# Side-chain changes in an antibody Fv against ACL146Cp

The target is ACL146Cp from Saccharomycetales.

Target sequence: MSAEQVATKYTQLQGELEELVVTRQKLETQLQENKIVNEELQALQPETQVYKLTGGVLLPVEQEEAEGNVSKRLEFIEGEIRRCEQNIKQKQEEMEGARAALVKLRG

Starting Fv, numbered sequentially along each chain: VH: EVQLVQSGAEVKKPGESLKISCKGSGYSGDFDVDGWVRQMPGKGLEWMGIIGDDLGFTRYSPSFQGQVTISADKSITTAYLQWSSLKASDTAMYYCARSDSVSRPDFAHWGQGTLVTVSS VL: DIVMTQTPLSSPVTLGQPASISCRSSQSLVDDGGMTYFYWLQQRPGQPPRLLIYEVSKRASGVPDRFSGSGAGTDFTLKISRVEAEDVGVYYCMQDVSTTITFGGGTKVEIK

Predicted complex (target, then binder):
């Protein structure tokens, strides 16, 4: 690989890393929002009726179903955050390899 | 039992728009993760992207980023794949898939496919 | 992107005999927690793909026990202990470690 090709790869990796970081930040915000919702659902008294907005209509839903829905949403968000974190780590390792290769090619 | 029913085959000309659908049934109606896969005639499988429909979160393959739009309407349990301007190279079978695991797309359930033919 | 390389491209097999399909990834499919995100799909003629194996070796619901997956790291194998007529089709490996899900090129299993 030429020095120019390695430098181009480094720049591409940097852009990809930046996108992953932005994505992770957005997912973290959604995580905090849904944790608050989950805490509120768990604090409800058993007689409190919960509703779900479906197609512009409020439909009654059991507390257990609502809790299950939010739990699944949290699981998805946490999974996508883990994916971002692992890919950020991988991209940082690839970038360090490219940086080291550039030093050798220019040195 | 989860079932995914896709919209019917389409015959289009280059430059036309198209929106195909994937309607789910037979599940609890909670949070869904839906994905789209392309299969060009006689070729293998290509992942296009996924959507977490409650969140509006999408993740696209770099090859399809900016080329298609993945969306969903949770009120009717339907996911969509949309082109603003079709090309002849978009001629393919398109599958929707849904995962059992919400933390990772495992594509446990598949629609029957929608054949899109784009020719002049 | 992670490249998934399948061999063979075509595997003609006599009914009742075993078949073995290999998939090699261009990098490790193991996450920081030690989980391996590797899958096998089956596509019968004229049908959509079907999940066959997840997490390297776990059979999806309704998959007969004649299908088994094995492997680690970058090398994975799908085995069919005794091929039946319904097993004809194309088999794809898939990874879900990177931000882009990728598939192998496919291996056609057919009866000779």
């Amino acid at each position: 690989m030429s020095a120019e090709q390695v430098a181009t790869k480094y720049t591409q990796l940097q852009g990809e890393l930046e996108e992953l970081v932005v994505t992770r930040q957005k997912l973290e915000t959604q995580l905090q929002e849904n944790k608050i919702v989950n805490e509120e659902l768990q604090a409800l008294q058993p007689e409190t009726q919960v509703y779900k907005l479906t197609g512009g209509v409020l439909l009654p839903v059991e507390q257990e179903e609502a809790e299950g829905n939010v739990s699944k949403r949290l699981e998805f968000i946490e999974g996508e955050i883990r994916r971002c974190e692992q890919n950020i780590k991988q991209k940082q390792e690839e970038m360090e390899g490219a940086r080291a290769a550039l030093v050798k090619l220019r040195g | 039992e989860v079932q995914l029913v896709q919209s019917g085959a389409e015959v289009k000309k280059p430059g036309e728009s198209l929106k195909i659908s994937c309607k789910g049934s037979g599940y609890s109606g909670d949070f869904d993760v839906d994905g789209w896969v392309r299969q060009m005639p006689g070729k293998g499988l290509e992942w296009m992207g996924i959507i977490g429909d409650d969140l509006g979160f999408t993740r696209y393959s770099p090859s399809f980023q900016g080329q298609v739009t993945i969306s969903a309407d949770k009120s009717i349990t339907t996911a969509y794949l949309q082109w603003s301007s079709l090309k002849a190279s978009d001629t393919a079978m398109y599958y929707c898939a849904r995962s059992d695991s919400v933390s990772r797309p495992d594509f446990a359930h598949w629609g029957q496919g929608t054949l899109v033919t784009v020719s002049s | 992107d992670i490249v998934m390389t399948q061999t063979p491209l075509s595997s003609p097999v006599t009914l009742g005999q075993p078949a073995s399909i290999s998939c090699r990834s261009s990098q490790s499919l193991v996450d920081d927690g030690g989980m391996t995100y590797f899958y096998w799909l089956q596509q019968r003629p004229g049908q959509p793909p079907r999940l066959l194996i997840y997490e390297v070796s776990k059979r999806a619901s309704g998959v007969p026990d004649r299908f088994s997956g094995s492997g680690a790291g970058t090398d994975f194998t799908l085995k069919i202990s005794r091929v039946e007529a319904e097993d004809v089709g194309v088999y794809y490996c898939m990874q879900d470690v990177s931000t882009t899900i990728t598939f192998g090129g496919g291996t056609k299993v057919e009866i000779k």

All structures here are predicted, and every outcome is computed from their interfaces rather than measured.

1. The first step changes heavy valine 33 to proline and heavy valine 102 to lysine. Both valines rest on target Phe76, and heavy Val102 also meets target Lys72 and Glu75. The variant ranks worse than the starting design, which remains the running best. It cannot be placed reliably on the target, so contacts offer no explanation.

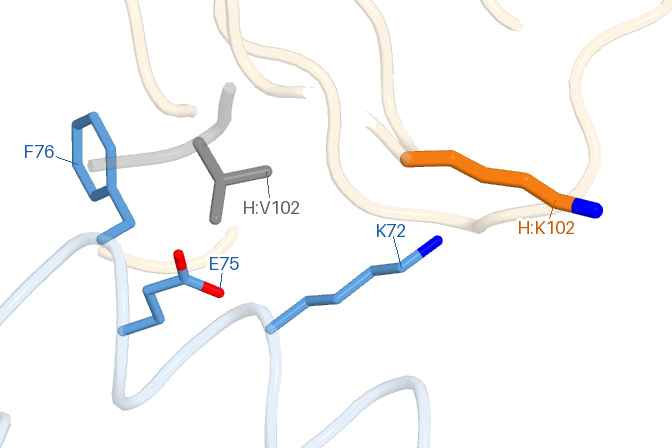
Heavy valine 102 to lysine, overlaid on the earlier pose, with the old side chain gray, the new one orange and target Lys72, Glu75 and Phe76 blue. These views use one predicted model apiece and draw its polar contacts as dashes; the description keeps to bonds found in a majority of the models.

2. Heavy aspartate 30 to histidine is paired with heavy aspartate 54 to leucine. The aspartates form salt bridges with target Lys72 and Arg73 respectively, and the first also touches target Asn69. The pair is computed to be unfavorable and is dropped. No dependable pose emerges, but removing two acids that face basic residues is a plausible cost.

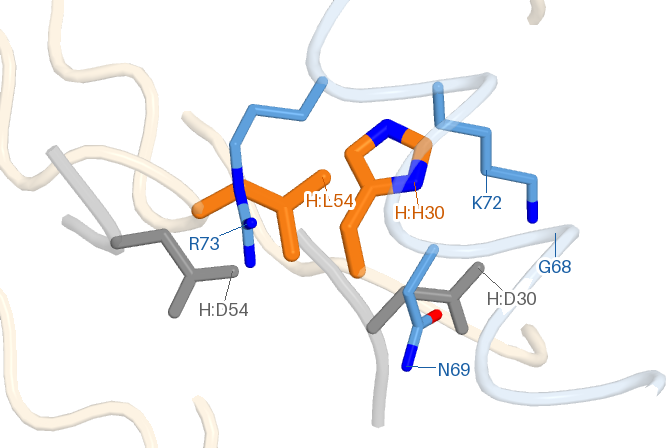
Heavy aspartate 30 to histidine and aspartate 54 to leucine, with target Asn69, Lys72 and Arg73.

3. Heavy valine 33 to proline is now made alone, where the valine lies against target Phe76. It scores below the running best. Proline keeps that contact, but heavy Phe57 loses target Thr23. Proline restricts the backbone and lacks an amide hydrogen, so it may disturb how neighboring loops sit.

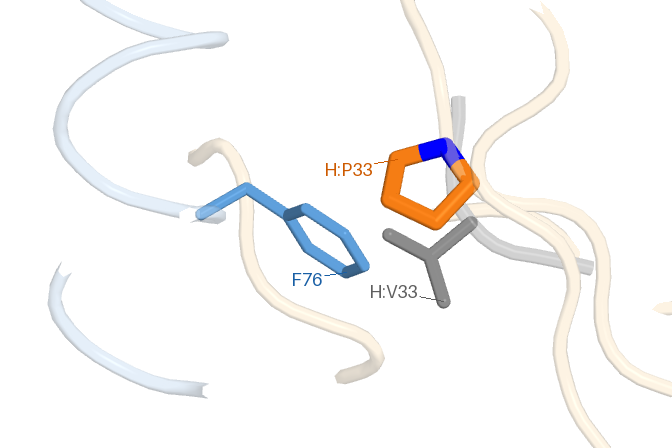
Heavy valine 33 to proline beside target Phe76.

4. Heavy leucine 55 to isoleucine alters a residue nestled among target Gln30, Arg73, Phe76 and Ile77. The design ranks better and becomes the running best. Isoleucine keeps the same partners, while light Thr99 gains contact with target Arg83. Branching nearer the backbone may fit this partly hydrophobic patch more snugly, though the local contacts show no difference.

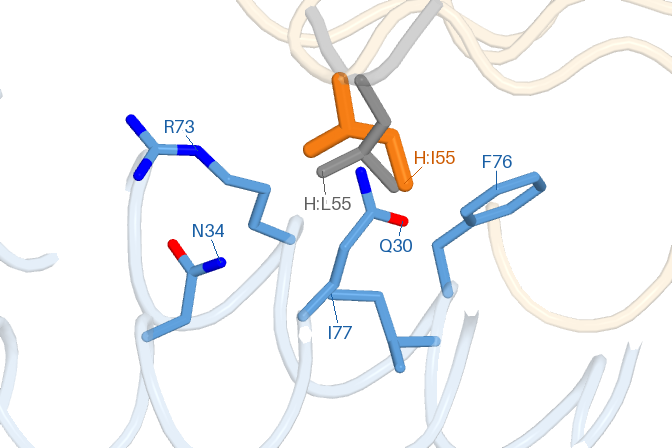
Heavy leucine 55 to isoleucine among target Gln30, Arg73, Phe76 and Ile77.

5. This step combines heavy phenylalanine 31 to isoleucine with heavy serine 101 to tyrosine. The phenylalanine lies against target Lys72, Arg73 and Phe76, and the serine grazes target Glu75. The result scores far below the running best. Isoleucine retains the ring's partners, and tyrosine finds no lasting contact. The contacts hardly explain so large a drop, and either change could be responsible.

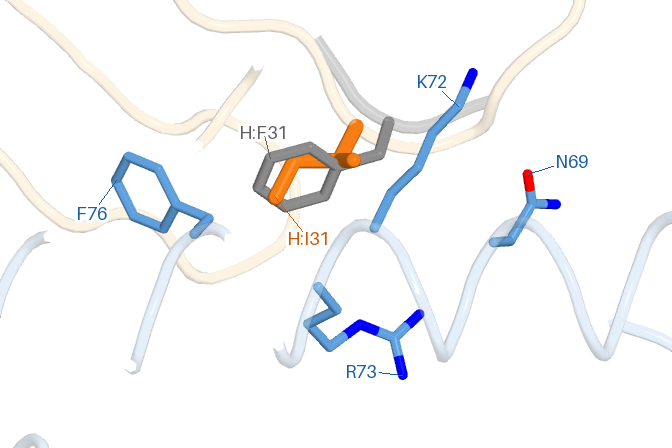
Heavy phenylalanine 31 to isoleucine near target Lys72, Arg73 and Phe76.

6. Light valine 97 to phenylalanine comes with light threonine 99 to serine. The valine only brushes target Arg83, Gln86 and Asn87, while the threonine sits against Arg83 and Asn87. The combination ranks worse. Phenylalanine contacts target Gln86 and makes a backbone hydrogen bond to target Arg82, and serine hydrogen-bonds to target Asn87. Losing threonine's packing may outweigh these gains.

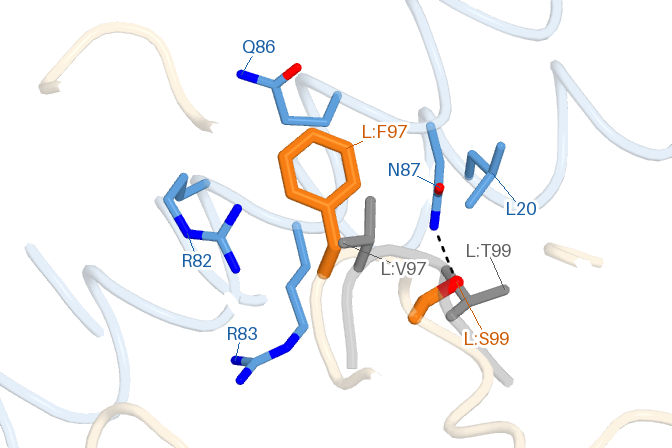
Light valine 97 to phenylalanine and threonine 99 to serine, with target Arg82, Arg83, Gln86 and Asn87.

7. Heavy valine 33 to proline is joined by heavy aspartate 100 to glycine. The valine touches target Phe76, whereas the aspartate has no consistent target partner. This is computed to be unfavorable. Proline still meets Phe76 and glycine makes no stable contact, but heavy Val102 leaves Phe76 and heavy Lys74 nears the like-charged target Arg73. Both changes alter backbone freedom and may reshape the loops.

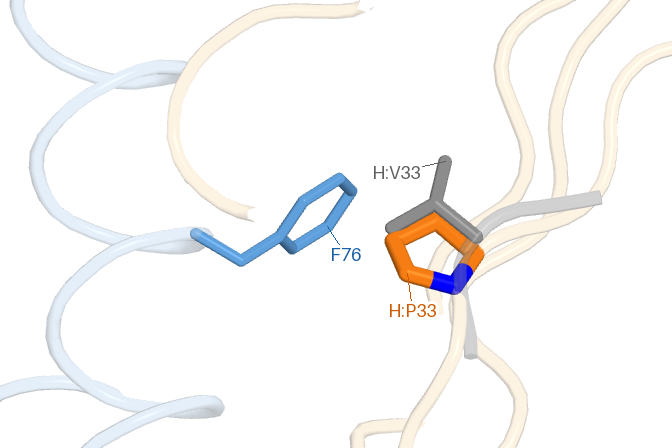
Heavy valine 33 to proline, shown with target Phe76.

8. The changes here are heavy valine 33 to phenylalanine, next to target Phe76, and light aspartate 31 to asparagine, at a glancing contact with target Gln86. The variant ranks far worse, and its placement is too uncertain to read. A large ring may crowd the valine's site, but the lost charge could also matter.

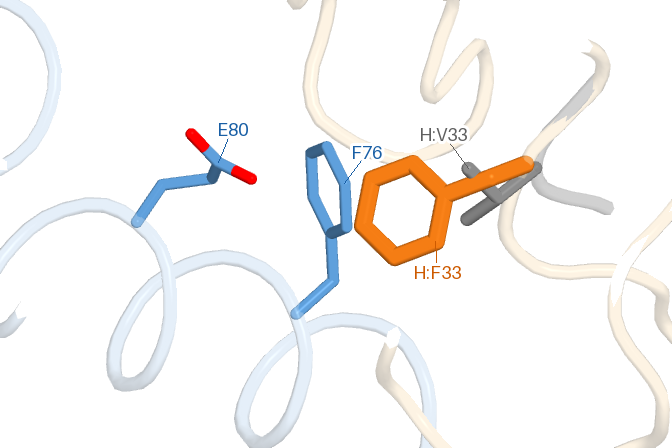
Heavy valine 33 to phenylalanine, overlaid on the earlier pose, with target Phe76 and Glu80.

9. Heavy valine 102 to tryptophan accompanies light threonine 99 to isoleucine. The valine contacts target Lys72, Glu75 and Phe76, and the threonine contacts target Arg83 and Asn87. Together they score below the running best. Tryptophan keeps Lys72 and forms a main-chain hydrogen bond with Phe76, while heavy Ser103 stops packing against Glu75. Isoleucine reaches target Leu20 and has a backbone hydrogen bond to Asn87. The new contacts apparently do not repay the lost packing.

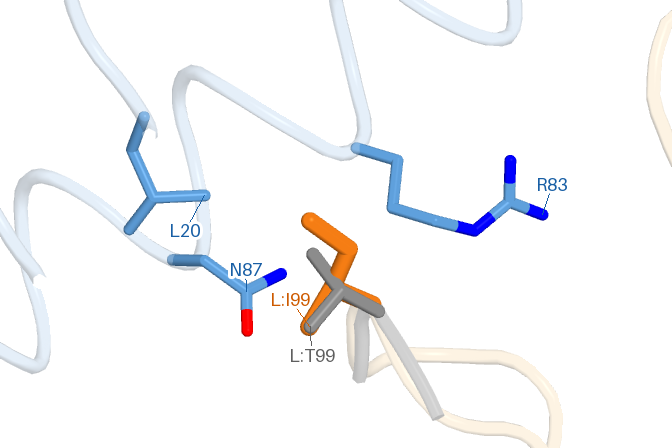
Light threonine 99 to isoleucine with target Leu20, Arg83 and Asn87.

10. Heavy phenylalanine 31 to valine is tried with light valine 97 to phenylalanine. The old heavy residue leans on target Lys72, Arg73 and Phe76, and the old light one skims target Arg83, Gln86 and Asn87. The pair is computed to be favorable, and both changes are carried forward. Heavy Val31 keeps only Lys72, while light Phe97 repeats its contacts from step 6. Heavy Arg59 also settles against target Glu80, and light Asp31 against target Arg82. Closer light-chain engagement may be the benefit, although neither change is isolated.

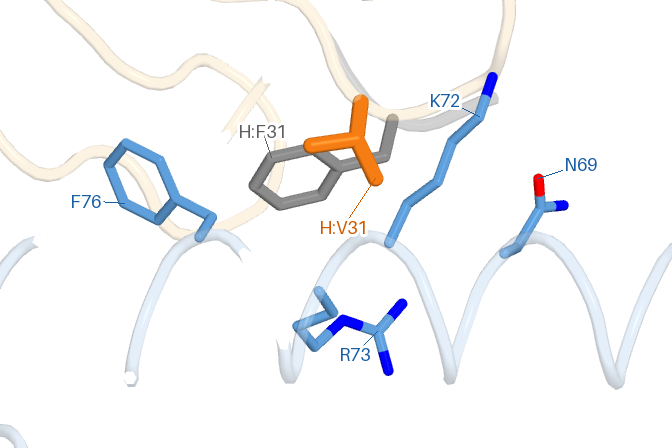
Heavy phenylalanine 31 to valine near target Lys72, Arg73 and Phe76.

11. Next come heavy valine 33 to proline, at target Phe76, and light threonine 99 to serine. The threonine now touches target Arg83, Cys84 and Asn87, with hydrogen bonds to the last. The design scores far below the running best. Proline keeps Phe76, but serine retains only a hydrogen bond to Asn87. Heavy Asp30 loses target Asn69, though heavy Asp32 gains a salt bridge to target Lys72. The missing threonine methyl may compound the cost of proline.

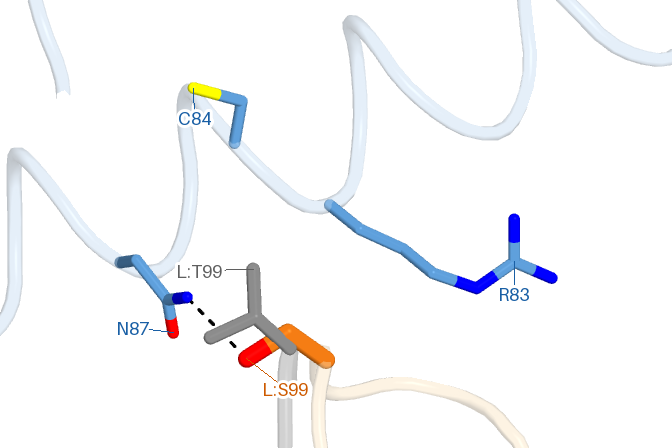
Light threonine 99 to serine with target Arg83, Cys84 and Asn87.

12. Heavy valine 33 to proline is combined with light tyrosine 37 to phenylalanine. The valine meets target Phe76, and the tyrosine both touches and hydrogen-bonds to target Arg82. This variant ranks worse. Proline has no persistent contact, and phenylalanine stays against Arg82 without the hydrogen bond. The absent hydroxyl may contribute, but proline alone could account for the result.

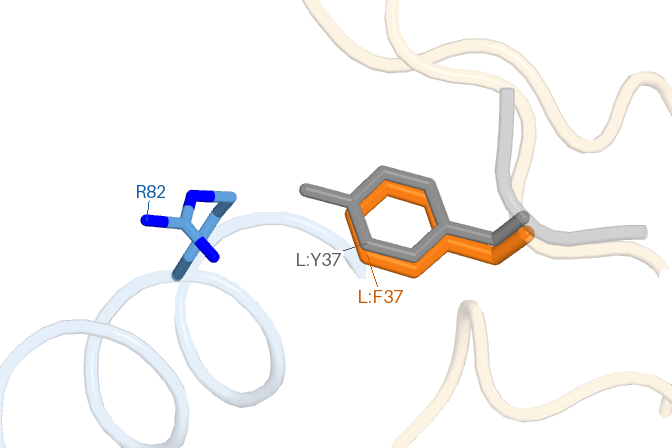
Light tyrosine 37 to phenylalanine beside target Arg82.

13. Light phenylalanine 97 to serine replaces a residue that rests on target Gln86 and has a backbone hydrogen bond to target Arg82. The change is computed to be strongly unfavorable. Serine scarcely reaches Gln86, and light Asp96 loses its backbone hydrogen bond to target Arg83. The ring probably both supplies packing and helps seat the loop against the helix.

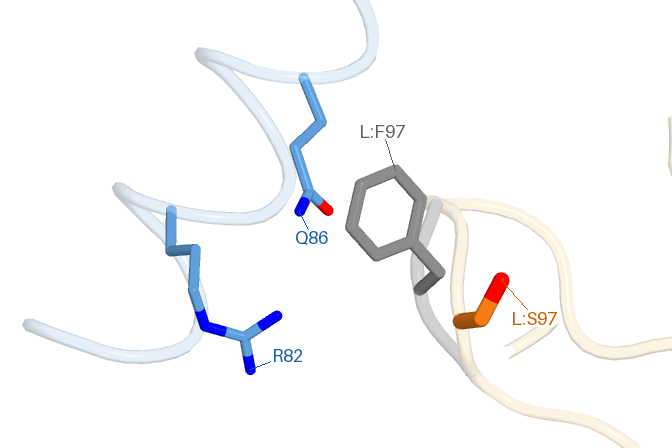
Light phenylalanine 97 to serine with target Arg82 and Gln86.

14. Heavy valine 102 to lysine is made by itself, at a position touching target Lys72, Glu75 and Phe76. It scores below the running best. Lysine keeps those partners, but heavy Ser103 loses a hydrogen bond to Glu75, and the packing gained elsewhere in step 10 disappears. A long, positive side chain may sit poorly beside target Lys72.

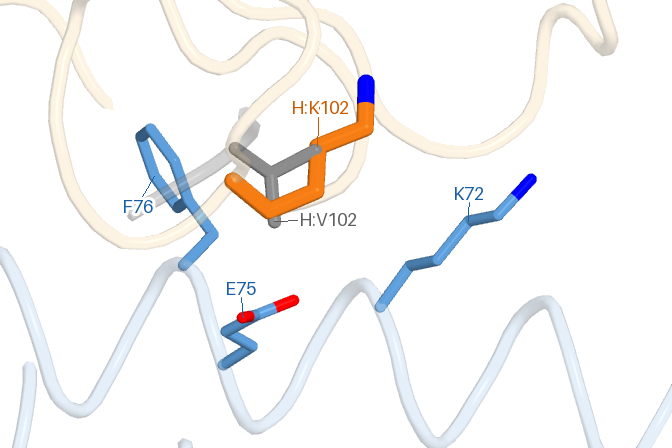
Heavy valine 102 to lysine among target Lys72, Glu75 and Phe76.

15. Heavy valine 33 to proline, at the contact with target Phe76, is applied alone to the present running best. It ranks worse. That contact survives and heavy Ile55 gains a backbone hydrogen bond to target Gln30, but heavy Asp30 loses target Asn69 and heavy Arg59 no longer packs against target Glu80. As in step 3, the cost seems to fall on the surrounding loops.

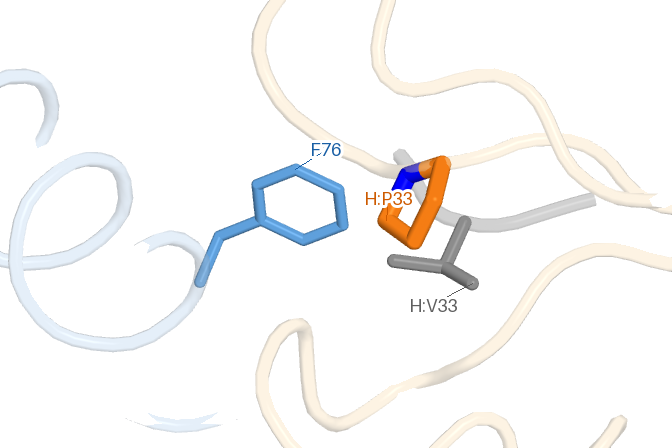
Heavy valine 33 to proline next to target Phe76.

16. Light serine 98 to glutamine is paired with light isoleucine 101 to arginine. The serine grazes target Arg83 and Asn87, and the isoleucine has no regular target contact. The design scores above the running best and replaces it. Glutamine lies against Asn87, while arginine forms a salt bridge with target Glu80 and rests on Arg83 despite their like charges. The pose shifts: heavy Ile50 reaches target Phe76, and heavy Arg59 bonds with target Glu19 and Thr23. Heavy Asp30 gives up its bonds to target Lys52 and Asn69 but escapes the like-charged target Glu65. The new charge pairing may drive the gain, though the two changes are not separated.

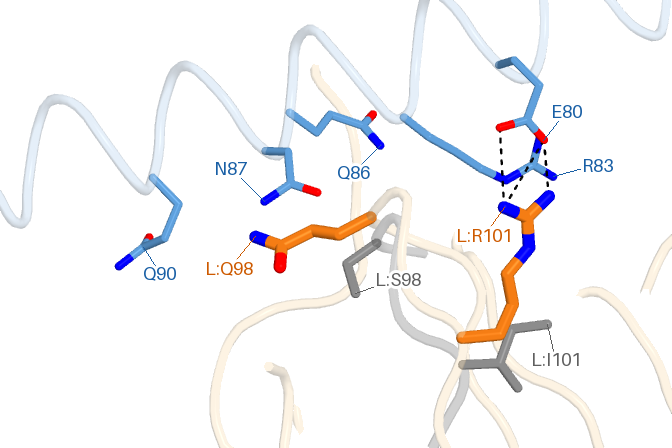
Light serine 98 to glutamine and isoleucine 101 to arginine, with target Glu80, Arg83 and Asn87.

17. Heavy aspartate 100 to tryptophan comes with light glutamine 98 to lysine. The aspartate brushes target Lys72, and the glutamine contacts target Asn87. The pair ranks far worse. Tryptophan remains at the margin of Lys72, while lysine spreads over target Gln86, Asn87 and Gln90, hydrogen-bonding to the last. Despite other added contacts, heavy Phe57 loses target Thr23 and heavy Arg59 loses its bridge to target Glu19, which may matter more.

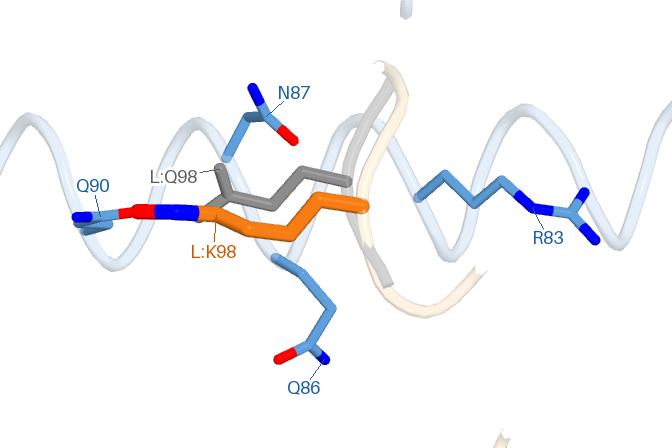
Light glutamine 98 to lysine with target Gln86, Asn87 and Gln90.

18. Heavy phenylalanine 57 to histidine is made with heavy serine 101 to threonine. The ring spans target Thr23, Leu27, Phe76 and Glu80, and the serine just reaches target Lys72. The step is computed to be unfavorable. Histidine hydrogen-bonds to Glu80 but loses Thr23, and threonine has no stable partner. Heavy Arg59 switches from target Glu19 to Glu80, while light Arg101 loses its salt bridge. The smaller, polar ring may upset this network.

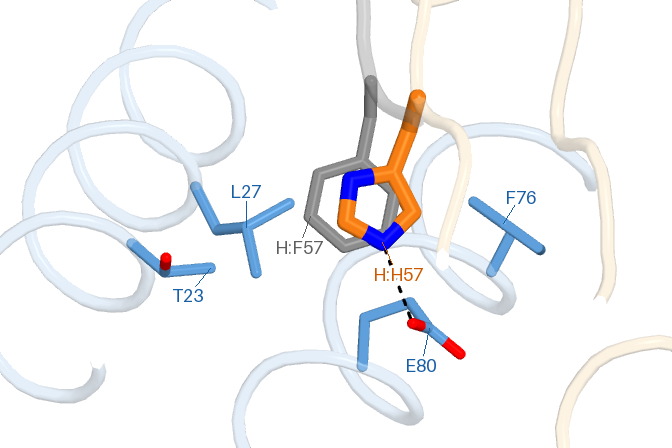
Heavy phenylalanine 57 to histidine among target Thr23, Leu27, Phe76 and Glu80.

The overall best is the design from step 16, which ranks far better than the start and has a confidently predicted interface. It carries heavy Val31 and Ile55 with light Phe97, Gln98 and Arg101.

Its sequence: VH: EVQLVQSGAEVKKPGESLKISCKGSGYSGDVDVDGWVRQMPGKGLEWMGIIGDDIGFTRYSPSFQGQVTISADKSITTAYLQWSSLKASDTAMYYCARSDSVSRPDFAHWGQGTLVTVSS VL: DIVMTQTPLSSPVTLGQPASISCRSSQSLVDDGGMTYFYWLQQRPGQPPRLLIYEVSKRASGVPDRFSGSGAGTDFTLKISRVEAEDVGVYYCMQDFQTTRTFGGGTKVEIK

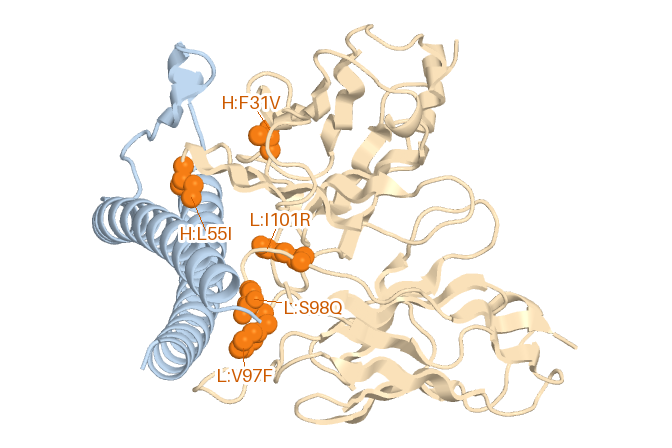
The whole final complex, with the target pale blue, the binder pale orange and side chains that differ from the start as orange spheres.

The predictions favor a binder that covers the helical patch around target Leu27, Phe76 and Ile77 with hydrophobic side chains, here heavy Ile50, Ile55 and Phe57. Complementary charges surround it: heavy Asp54 meets target Arg73, heavy Arg59 meets target Glu19, light Arg101 meets target Glu80, and heavy Asp106 and light Asp96 share target Arg83. Along the target helix from Arg83 to Asn87, the models favor an aromatic ring at light 97, glutamine at light 98 alongside Arg101, and threonine at light 99, which both packs and hydrogen-bonds.

The clearest things to avoid are proline at heavy 33, lysine at heavy 102 and serine at light 97, each computed to be unfavorable alone. Paired changes argue less firmly against large aromatics at heavy 33 or 100 to 102, histidine at heavy 57, and removing the acids at heavy 30 and 54.